Q: What is the target, and how does the starting design sit on it?

A: The target is a Bacillota protein of the DarT ssDNA thymidine ADP-ribosyltransferase family. Every structure and outcome here is computed, and none comes from measurement.

Target sequence: MRNAVNEYGVRFLLHFTQASNLSSIFEHGILPITVLQSRRMAYNWNDTYRFDGCHNASCFSVEVPNYKMFYKYRYQNPQLDWVVLGIKKELLWEKDCAFCVENAASTSITQTSIESRKGIQAFRRLYDQFPNKPTRRELNLPTAVPTNPQAEVLVFGNVEPSYIFSVCFEDTILRDKYRQYAPNTVNVEIQKWLYEPRHDYEYWR

Starting 70-residue minibinder: MSISEIKDILWDIFFDLDMGIKKLEKERSNPSIPNESGLSVSESLAVTEILKVLKEDVWELIQELKKLEQ

Backbone model:
């Protein structure tokens, strides 16, 4: 797994969440819904309904966010503040991961076994050409960026705070409001591009 | 088709309307951005208002479908 991840030049994973969760995340890590419920923790889920039935997993993306899903959650909750976390790529070989070539809740994904979505071959499929779409070269996709913008990584179990290297805000207003919750070991950044669609979004309707 | 699948389609339409609005607004407000739409300023403003009305209508449909899922 490590060699495959490095072959594609993957630098990091991303996780988006409500900014109100930062205190809990830096204290306890990124926790699946089942763990949060069993501990009766105050936490605001991105989606309380999981079509894939994997309540014991957390969702991540490789190199770029799932901008359609992030957009939907932000727009459904315009009064809430959102943040994107930079996650160490070591997660991909140190944790139990399933690789979804498109949105994990899609019918084509939910009809497949979780085990068929694990391992190096499942990871490599994130970079396959997608049917009835322009090629990765025609879309001008960087080597490390998955083909489908809705590709996701499901991580089973807890993700410790030590995997988080960056907290990325859309603007200075959000950064100044929430930076106090980020430990001094974590980079606090403004990365507006994480809150925007991928440049090829028109091909993925 | 399920209510959930219909909602996903409506979210895609909502996203496209919002991106169209933002593109037209950028073209009007930033002289460095080419006018790819080919619209005059007044035409661009009129189209933007129509897209905003459609976006609100789609939003209302999404909210009604959320009520029906219960």
């Amino acid at each position: 797994m490590r060699n495959a991840v490095n072959e594609y030049g993957v630098r990091f994973l991303l996780h988006f969440t409500q900014a109100s969760n930062l205190s809990s995340i830096f204290e306890h890590g990124i926790l699946p819904i089942t763990v949060l419920q069993s501990r009766r923790m105050a936490y605001n889920w991105n989606d309380t309904y999981r079509f894939d039935g994997c309540h014991n997993a957390s969702c991540f993306s490789v190199e770029v966010p799932n901008y359609k899903m992030f957009y939907k959650y932000r727009y459904q909750n315009p009064q809430l503040d959102w943040v994107v976390l930079g996650i160490k790529k070591e997660l991909l070989w140190e944790k139990d991961c399933a690789f979804c070539v498109e949105n994990a809740a899609s019918t084509s994904i939910t009809q497949t076994s979780i085990e068929s979505r694990k391992g190096i071959q499942a990871f490599r499929r994130l970079y396959d050409q997608f049917p009835n779409k322009p090629t990765r070269r025609e879309l001008n996709l960087p080597t490390a960026v998955p083909t489908n913008p809705q590709a996701e990584v499901l991580v089973f179990g807890n993700v410790e705070p030590s995997y988080i290297f960056s907290v990325c805000f859309e603007d200075t207003i959000l950064r100044d409001k929430y930076r106090q919750y980020a430990p001094n070991t974590v980079n606090v950044e403004i990365q507006k591009w994480l809150y925007e669609p991928r440049h090829d979004y028109e091909y993925w309707r | 088709m399920s209510i959930s699948e219909i909602k996903d389609i409506l979210w895609d339409i909502f996203f496209d309307l919002d991106m169209g609005i933002k593109k037209l607004e950028k073209e009007r407000s930033n002289p460095s951005i080419p006018n790819e739409s080919g619209l005059s300023v007044s035409e661009s403003l009129a189209v933007t208002e129509i897209l905003k009305v459609l976006k609100e209508d789609v939003w209302e449909l999404i909210q009604e479908l959320k009520k029906l899922e219960q």

The binder's first helix lays Trp11, Phe14, Phe15 and Met19 across target Tyr67, Tyr71, Tyr75, Pro197 and Tyr201. Its Asp8, Asp12 and Asp16 form salt bridges with target Lys72, Lys68 and Arg205, respectively. Its second helix reaches target Tyr75 through Lys55 and Trp59. Each step changes the reference, the best binder so far.

Q: Binder Phe14 rests against target Tyr71 and Tyr75. What does Phe14 to His do?

A: The modelled interface improves, and this becomes the reference. His14 keeps both contacts and hydrogen-bonds to Tyr71, including through backbone, while binder Asp18 loses its bond there. A ring that can also hydrogen-bond probably suits this spot.

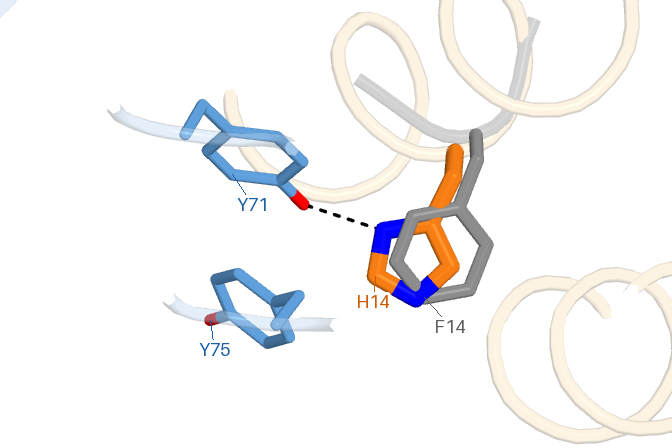
Phe14 to His beside target Tyr71 and Tyr75, with the old side chain gray, the new one orange and target residues blue. Here and below, any dashes link polar atoms that lie close in one sampled model; the discussion ignores those that don't recur across predictions.

Q: And Asp8 to Tyr, replacing the salt bridge to target Lys72?

A: It is about level by the score, so the reference stays. Tyr8 meets target Asn103 and hydrogen-bonds to target Gln150, perhaps offsetting the lost bridge.

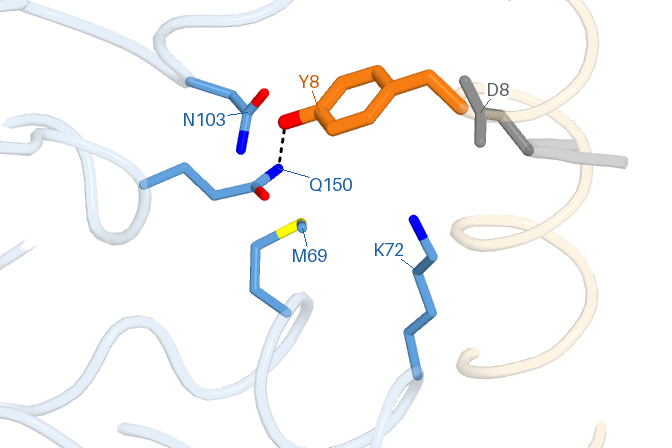
Asp8 to Tyr near target Lys72, Asn103 and Gln150.

Q: Asp18 lies against target Tyr71. What about Asp18 to Ile?

A: This is expected to hurt badly. No reliable binding arrangement emerges, so contacts cannot explain why.

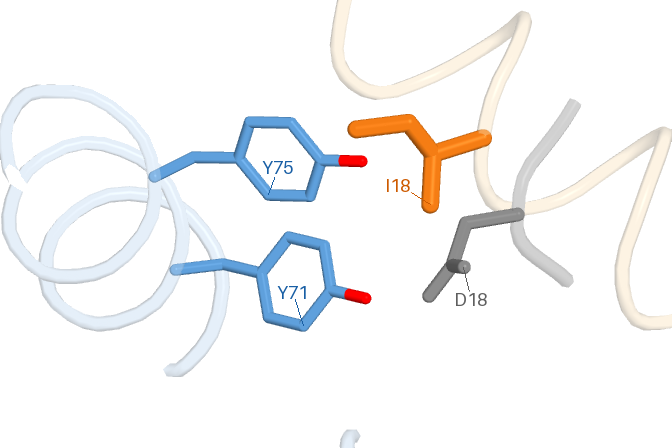
Asp18 to Ile beside target Tyr71 and Tyr75.

Q: Next come His14 to Arg, Phe15 to Val and Asp18 to Asn. All three positions touch target Tyr71, and Phe15 also reaches target Tyr67, Lys68, Pro197 and Tyr201.

A: The result is a far poorer predicted binder, with no dependable placement. Removing two central rings may be costly, but no change can be singled out.

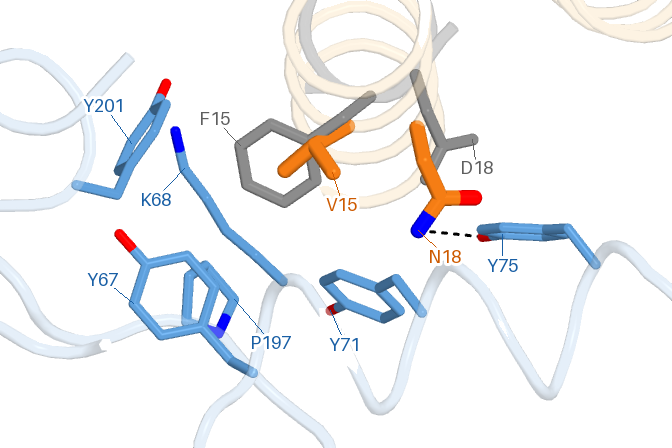
Phe15 to Val and Asp18 to Asn near target Tyr67, Tyr71 and Tyr201.

Q: What of Asp18 to Trp, at target Tyr71, with Met19 to Ile, at target Pro197 and Tyr201?

A: The modelled interface deteriorates. Both keep their partners and Trp18 adds Pro197, but binder Phe15 loses Pro197 and Tyr201. The new side chains may crowd it out.

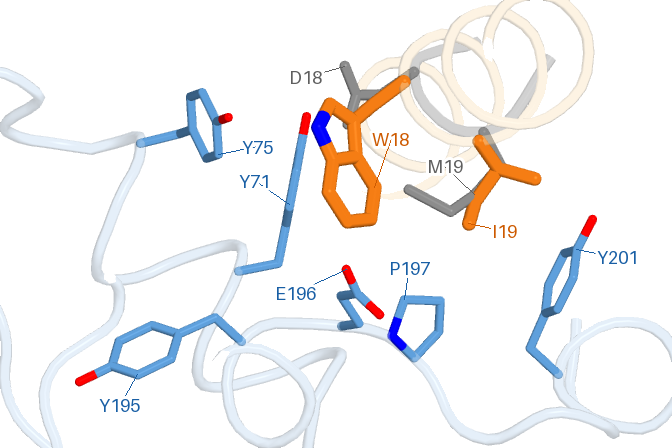
Asp18 to Trp and Met19 to Ile near target Tyr71, Pro197 and Tyr201.

Q: Asp16 pairs with target Arg205, while Lys66 has no lasting contact. How do Asp16 to Asn and Lys66 to Tyr fare?

A: The pair is superior by the score, and both are carried forward. Tyr66 hydrogen-bonds to target Gln76, and binder Trp11 gains target Tyr71. Asn16 only grazes the target, and binder Asp8 loses its salt bridge too. The new contacts may outweigh those losses, though neither change is isolated.

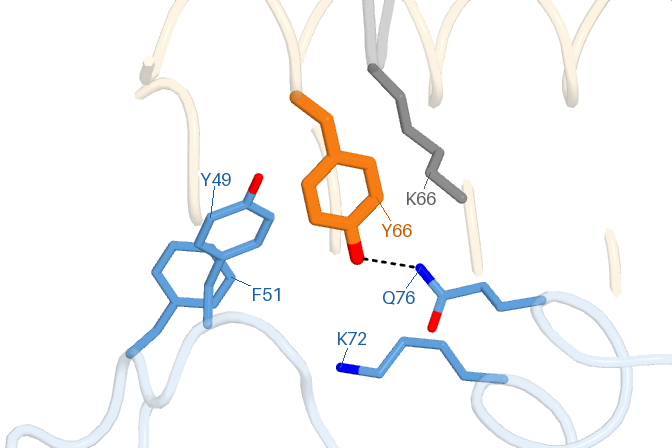
Lys66 to Tyr near target Phe51, Lys72 and Gln76.

Q: How about Met19 to Leu, against target Pro197 and Tyr201, with Gln70 to Glu, away from the interface?

A: Together they are expected to hurt. Leu19 keeps both partners and Glu70 finds none, but binder Phe15 loses Tyr201. Unbranched methionine may fit alongside it more easily.

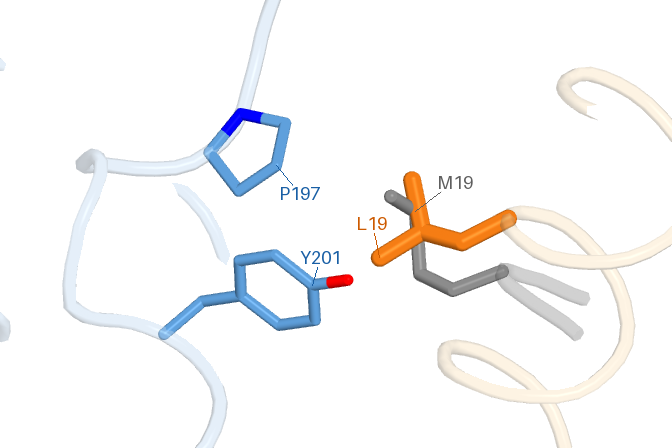
Met19 to Leu beside target Pro197 and Tyr201.

Q: Now Ser2 to Asp, Glu5 to Asn and Phe15 to Lys. Ser2 is free, Glu5 brushes target Thr107, and Phe15 meets target Tyr67, Tyr71, Pro197 and Tyr201.

A: This is far inferior by the score, and no trustworthy complex appears. A charge in that largely aromatic patch is a plausible, unproven cause.

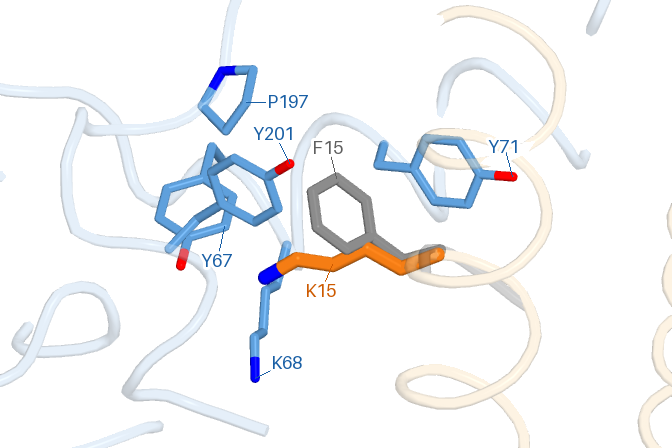
Phe15 to Lys, laid onto the earlier design's pose, near target Tyr67, Tyr71 and Tyr201.

Q: Take Phe15 to His and Met19 to Leu, both touching target Pro197 and Tyr201, plus Lys55 to Gln, which skims target Tyr75.

A: That gives a poorer predicted binder. His15 retains only target Tyr67 and Tyr71, Leu19 keeps its partners, and Gln55 grazes Tyr71. A polar ring may suit position 15 less, although the other changes could contribute.

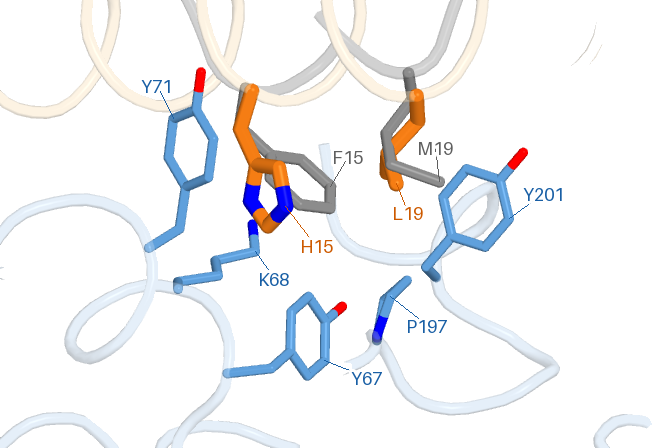
Phe15 to His and Met19 to Leu near target Tyr67, Tyr71, Pro197 and Tyr201.

Q: Trp11 spans target Tyr71, Lys72, Tyr75 and Gln76, and Glu69 has no steady partner. What follows from Trp11 to Glu with Glu69 to Ile?

A: The modelled interface deteriorates sharply. Glu11 keeps only Lys72, forming a salt bridge, while Ile69 reaches target Phe51. Binder Lys7 also comes near the like-charged Lys72. The gains probably cannot replace tryptophan's broad surface.

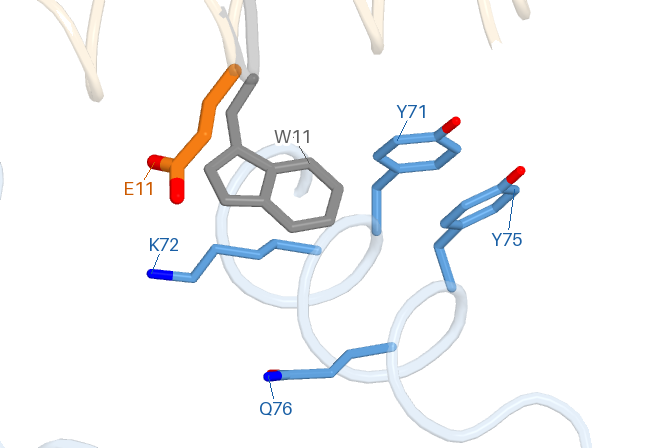
Trp11 to Glu among target Tyr71, Lys72, Tyr75 and Gln76.

Q: And Ser2 to Ala, off the interface, with Phe15 to Tyr, in the patch running from target Tyr67 to Tyr201?

A: It is a much poorer predicted binder. Ala2 stays free, and Tyr15 holds target Tyr67 and Tyr71 but loses Pro197 and Tyr201. The added hydroxyl may be hard to accommodate.

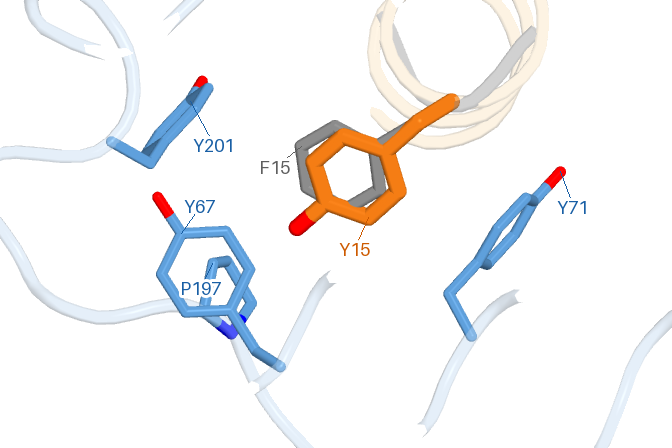
Phe15 to Tyr among target Tyr67, Tyr71, Pro197 and Tyr201.

Q: What about Phe15 to Leu alone, in that same patch?

A: Predicted binding is essentially unchanged, and the reference stands. Leu15 touches target Tyr67, Tyr71 and Pro197, while binder Asn16 picks up Tyr201. A nonpolar side chain of adequate size seems sufficient, even without a ring.

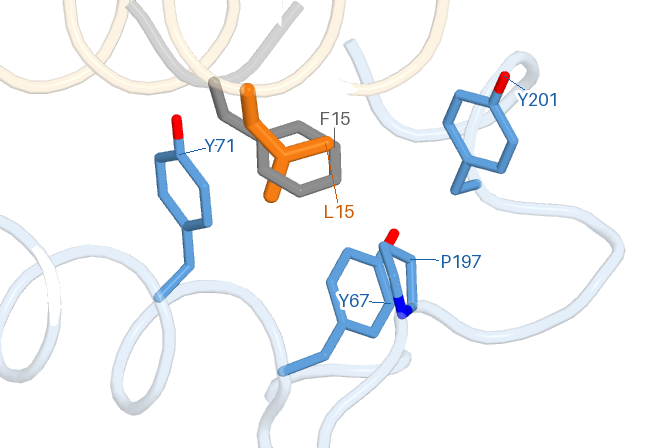
Phe15 to Leu among target Tyr67, Tyr71, Pro197 and Tyr201.

Q: Trp59 rests on target Tyr75 and Gln76, and Tyr66 hydrogen-bonds to Gln76. What happens with Trp59 to Tyr and Tyr66 to Ile?

A: The design is inferior by the score. Tyr59 scarcely reaches Tyr75, and Ile66 loses contact. Binder Asp8 regains its salt bridge, but the smaller side chains probably loosen the second helix's hold.

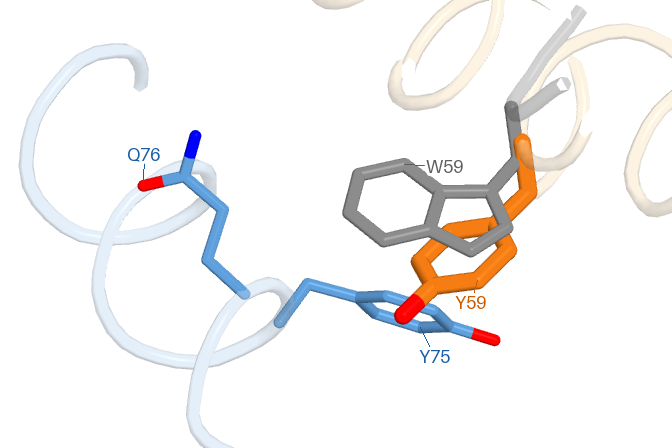
Trp59 to Tyr beside target Tyr75 and Gln76.

Q: Consider Asp12 to Met and His14 to Pro. Asp12 pairs with target Lys68, and His14 engages target Tyr71 and Tyr75.

A: These are expected to hurt greatly. Met12 touches target Lys68 and Arg205 without a salt bridge, and Pro14 has just a backbone hydrogen bond to Tyr71. Proline may also distort the helix.

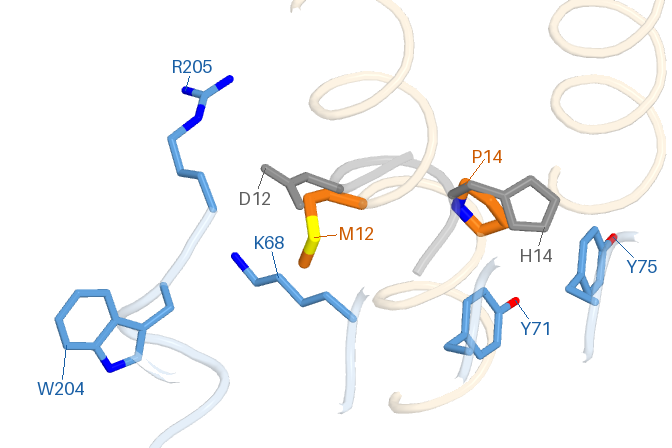
His14 to Pro and Asp12 to Met near target Lys68, Tyr71, Tyr75 and Arg205.

Q: What if Phe15 to Leu, in its tyrosine-lined patch, joins Gly20 to Ser and Glu60 to Lys, where neither old residue has a steady contact?

A: This is a better predicted binder and becomes the reference. Leu15 touches target Tyr67 and Tyr71, binder Asp12 gains target Arg205, and binder Asn16 gains target Tyr201. Ser20 and Lys60 remain free. Since leucine alone is neutral, they may help indirectly, perhaps by steadying the helices, but the contacts do not settle it.

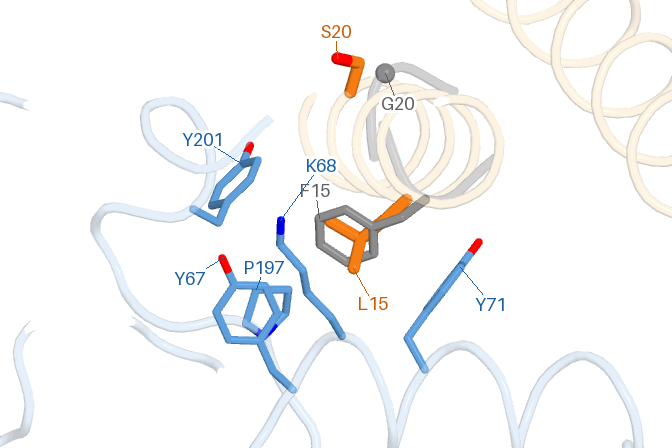
Phe15 to Leu and Gly20 to Ser, with target Tyr67, Tyr71 and Tyr201.

Q: Leu15 sits on target Tyr67 and Tyr71, and Lys55 on target Tyr75. What do Leu15 to Tyr and Lys55 to Pro bring?

A: The modelled interface deteriorates severely. Tyr15 adds target Lys68, Pro55 hardly meets Tyr75, and the contacts just gained by binder Asp12 and Asn16 vanish. Tyrosine may again fit poorly, and proline may disrupt the second helix.

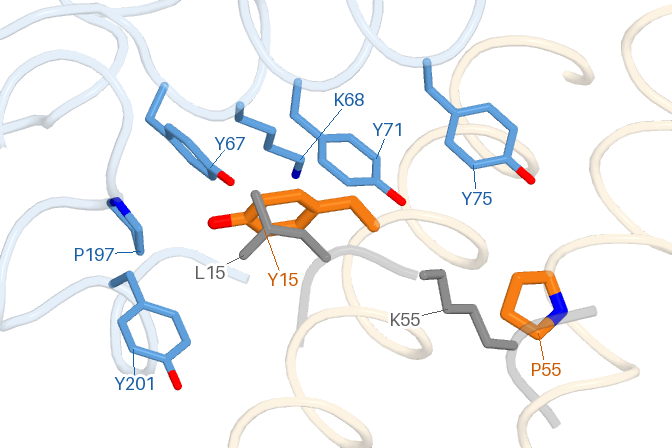
Leu15 to Tyr and Lys55 to Pro near target Tyr67, Lys68, Tyr71 and Tyr75.

Q: Which design is best overall?

A: The one carrying Phe14 to His, Phe15 to Leu, Asp16 to Asn, Gly20 to Ser, Glu60 to Lys and Lys66 to Tyr. It is a far better predicted binder than the start, with a confidently modelled interface.

Final sequence: MSISEIKDILWDIHLNLDMSIKKLEKERSNPSIPNESGLSVSESLAVTEILKVLKEDVWKLIQELYKLEQ

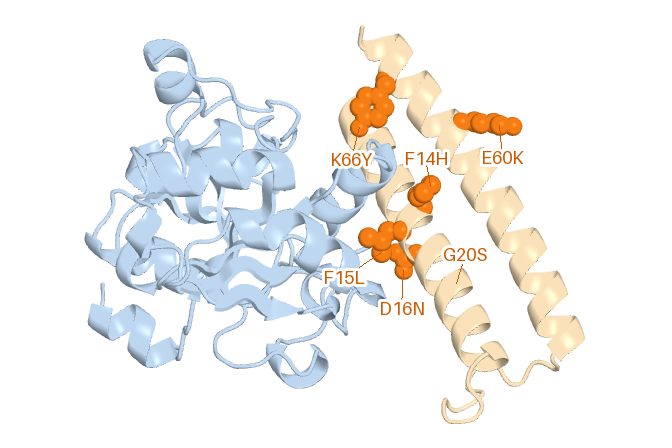
The final complex, with the target pale blue, the binder pale orange and side chains differing from the start as orange spheres.

Q: What does this target want from a binder?

A: The predictions favor broad coverage of target Tyr71 and Tyr75, with tryptophans at binder positions 11 and 59 and a hydrogen-bonding histidine at 14. They favor nonpolar Leu or Phe at 15 against target Tyr67 and Tyr71, and Met at 19 against target Pro197 and Tyr201. Around that core, the best design keeps Asp12 paired with target Lys68, Asp18 beside target Tyr71 and Tyr66 bonded to target Gln76. The salt bridges at binder positions 8 and 16 appear dispensable.

The predictions disfavor Ile at 18. From combined changes, and so less certainly, they also disfavor other replacements at 18, polar or charged side chains or Val at 15, branched ones at 19, smaller ones at 11 or 59, and proline within either helix.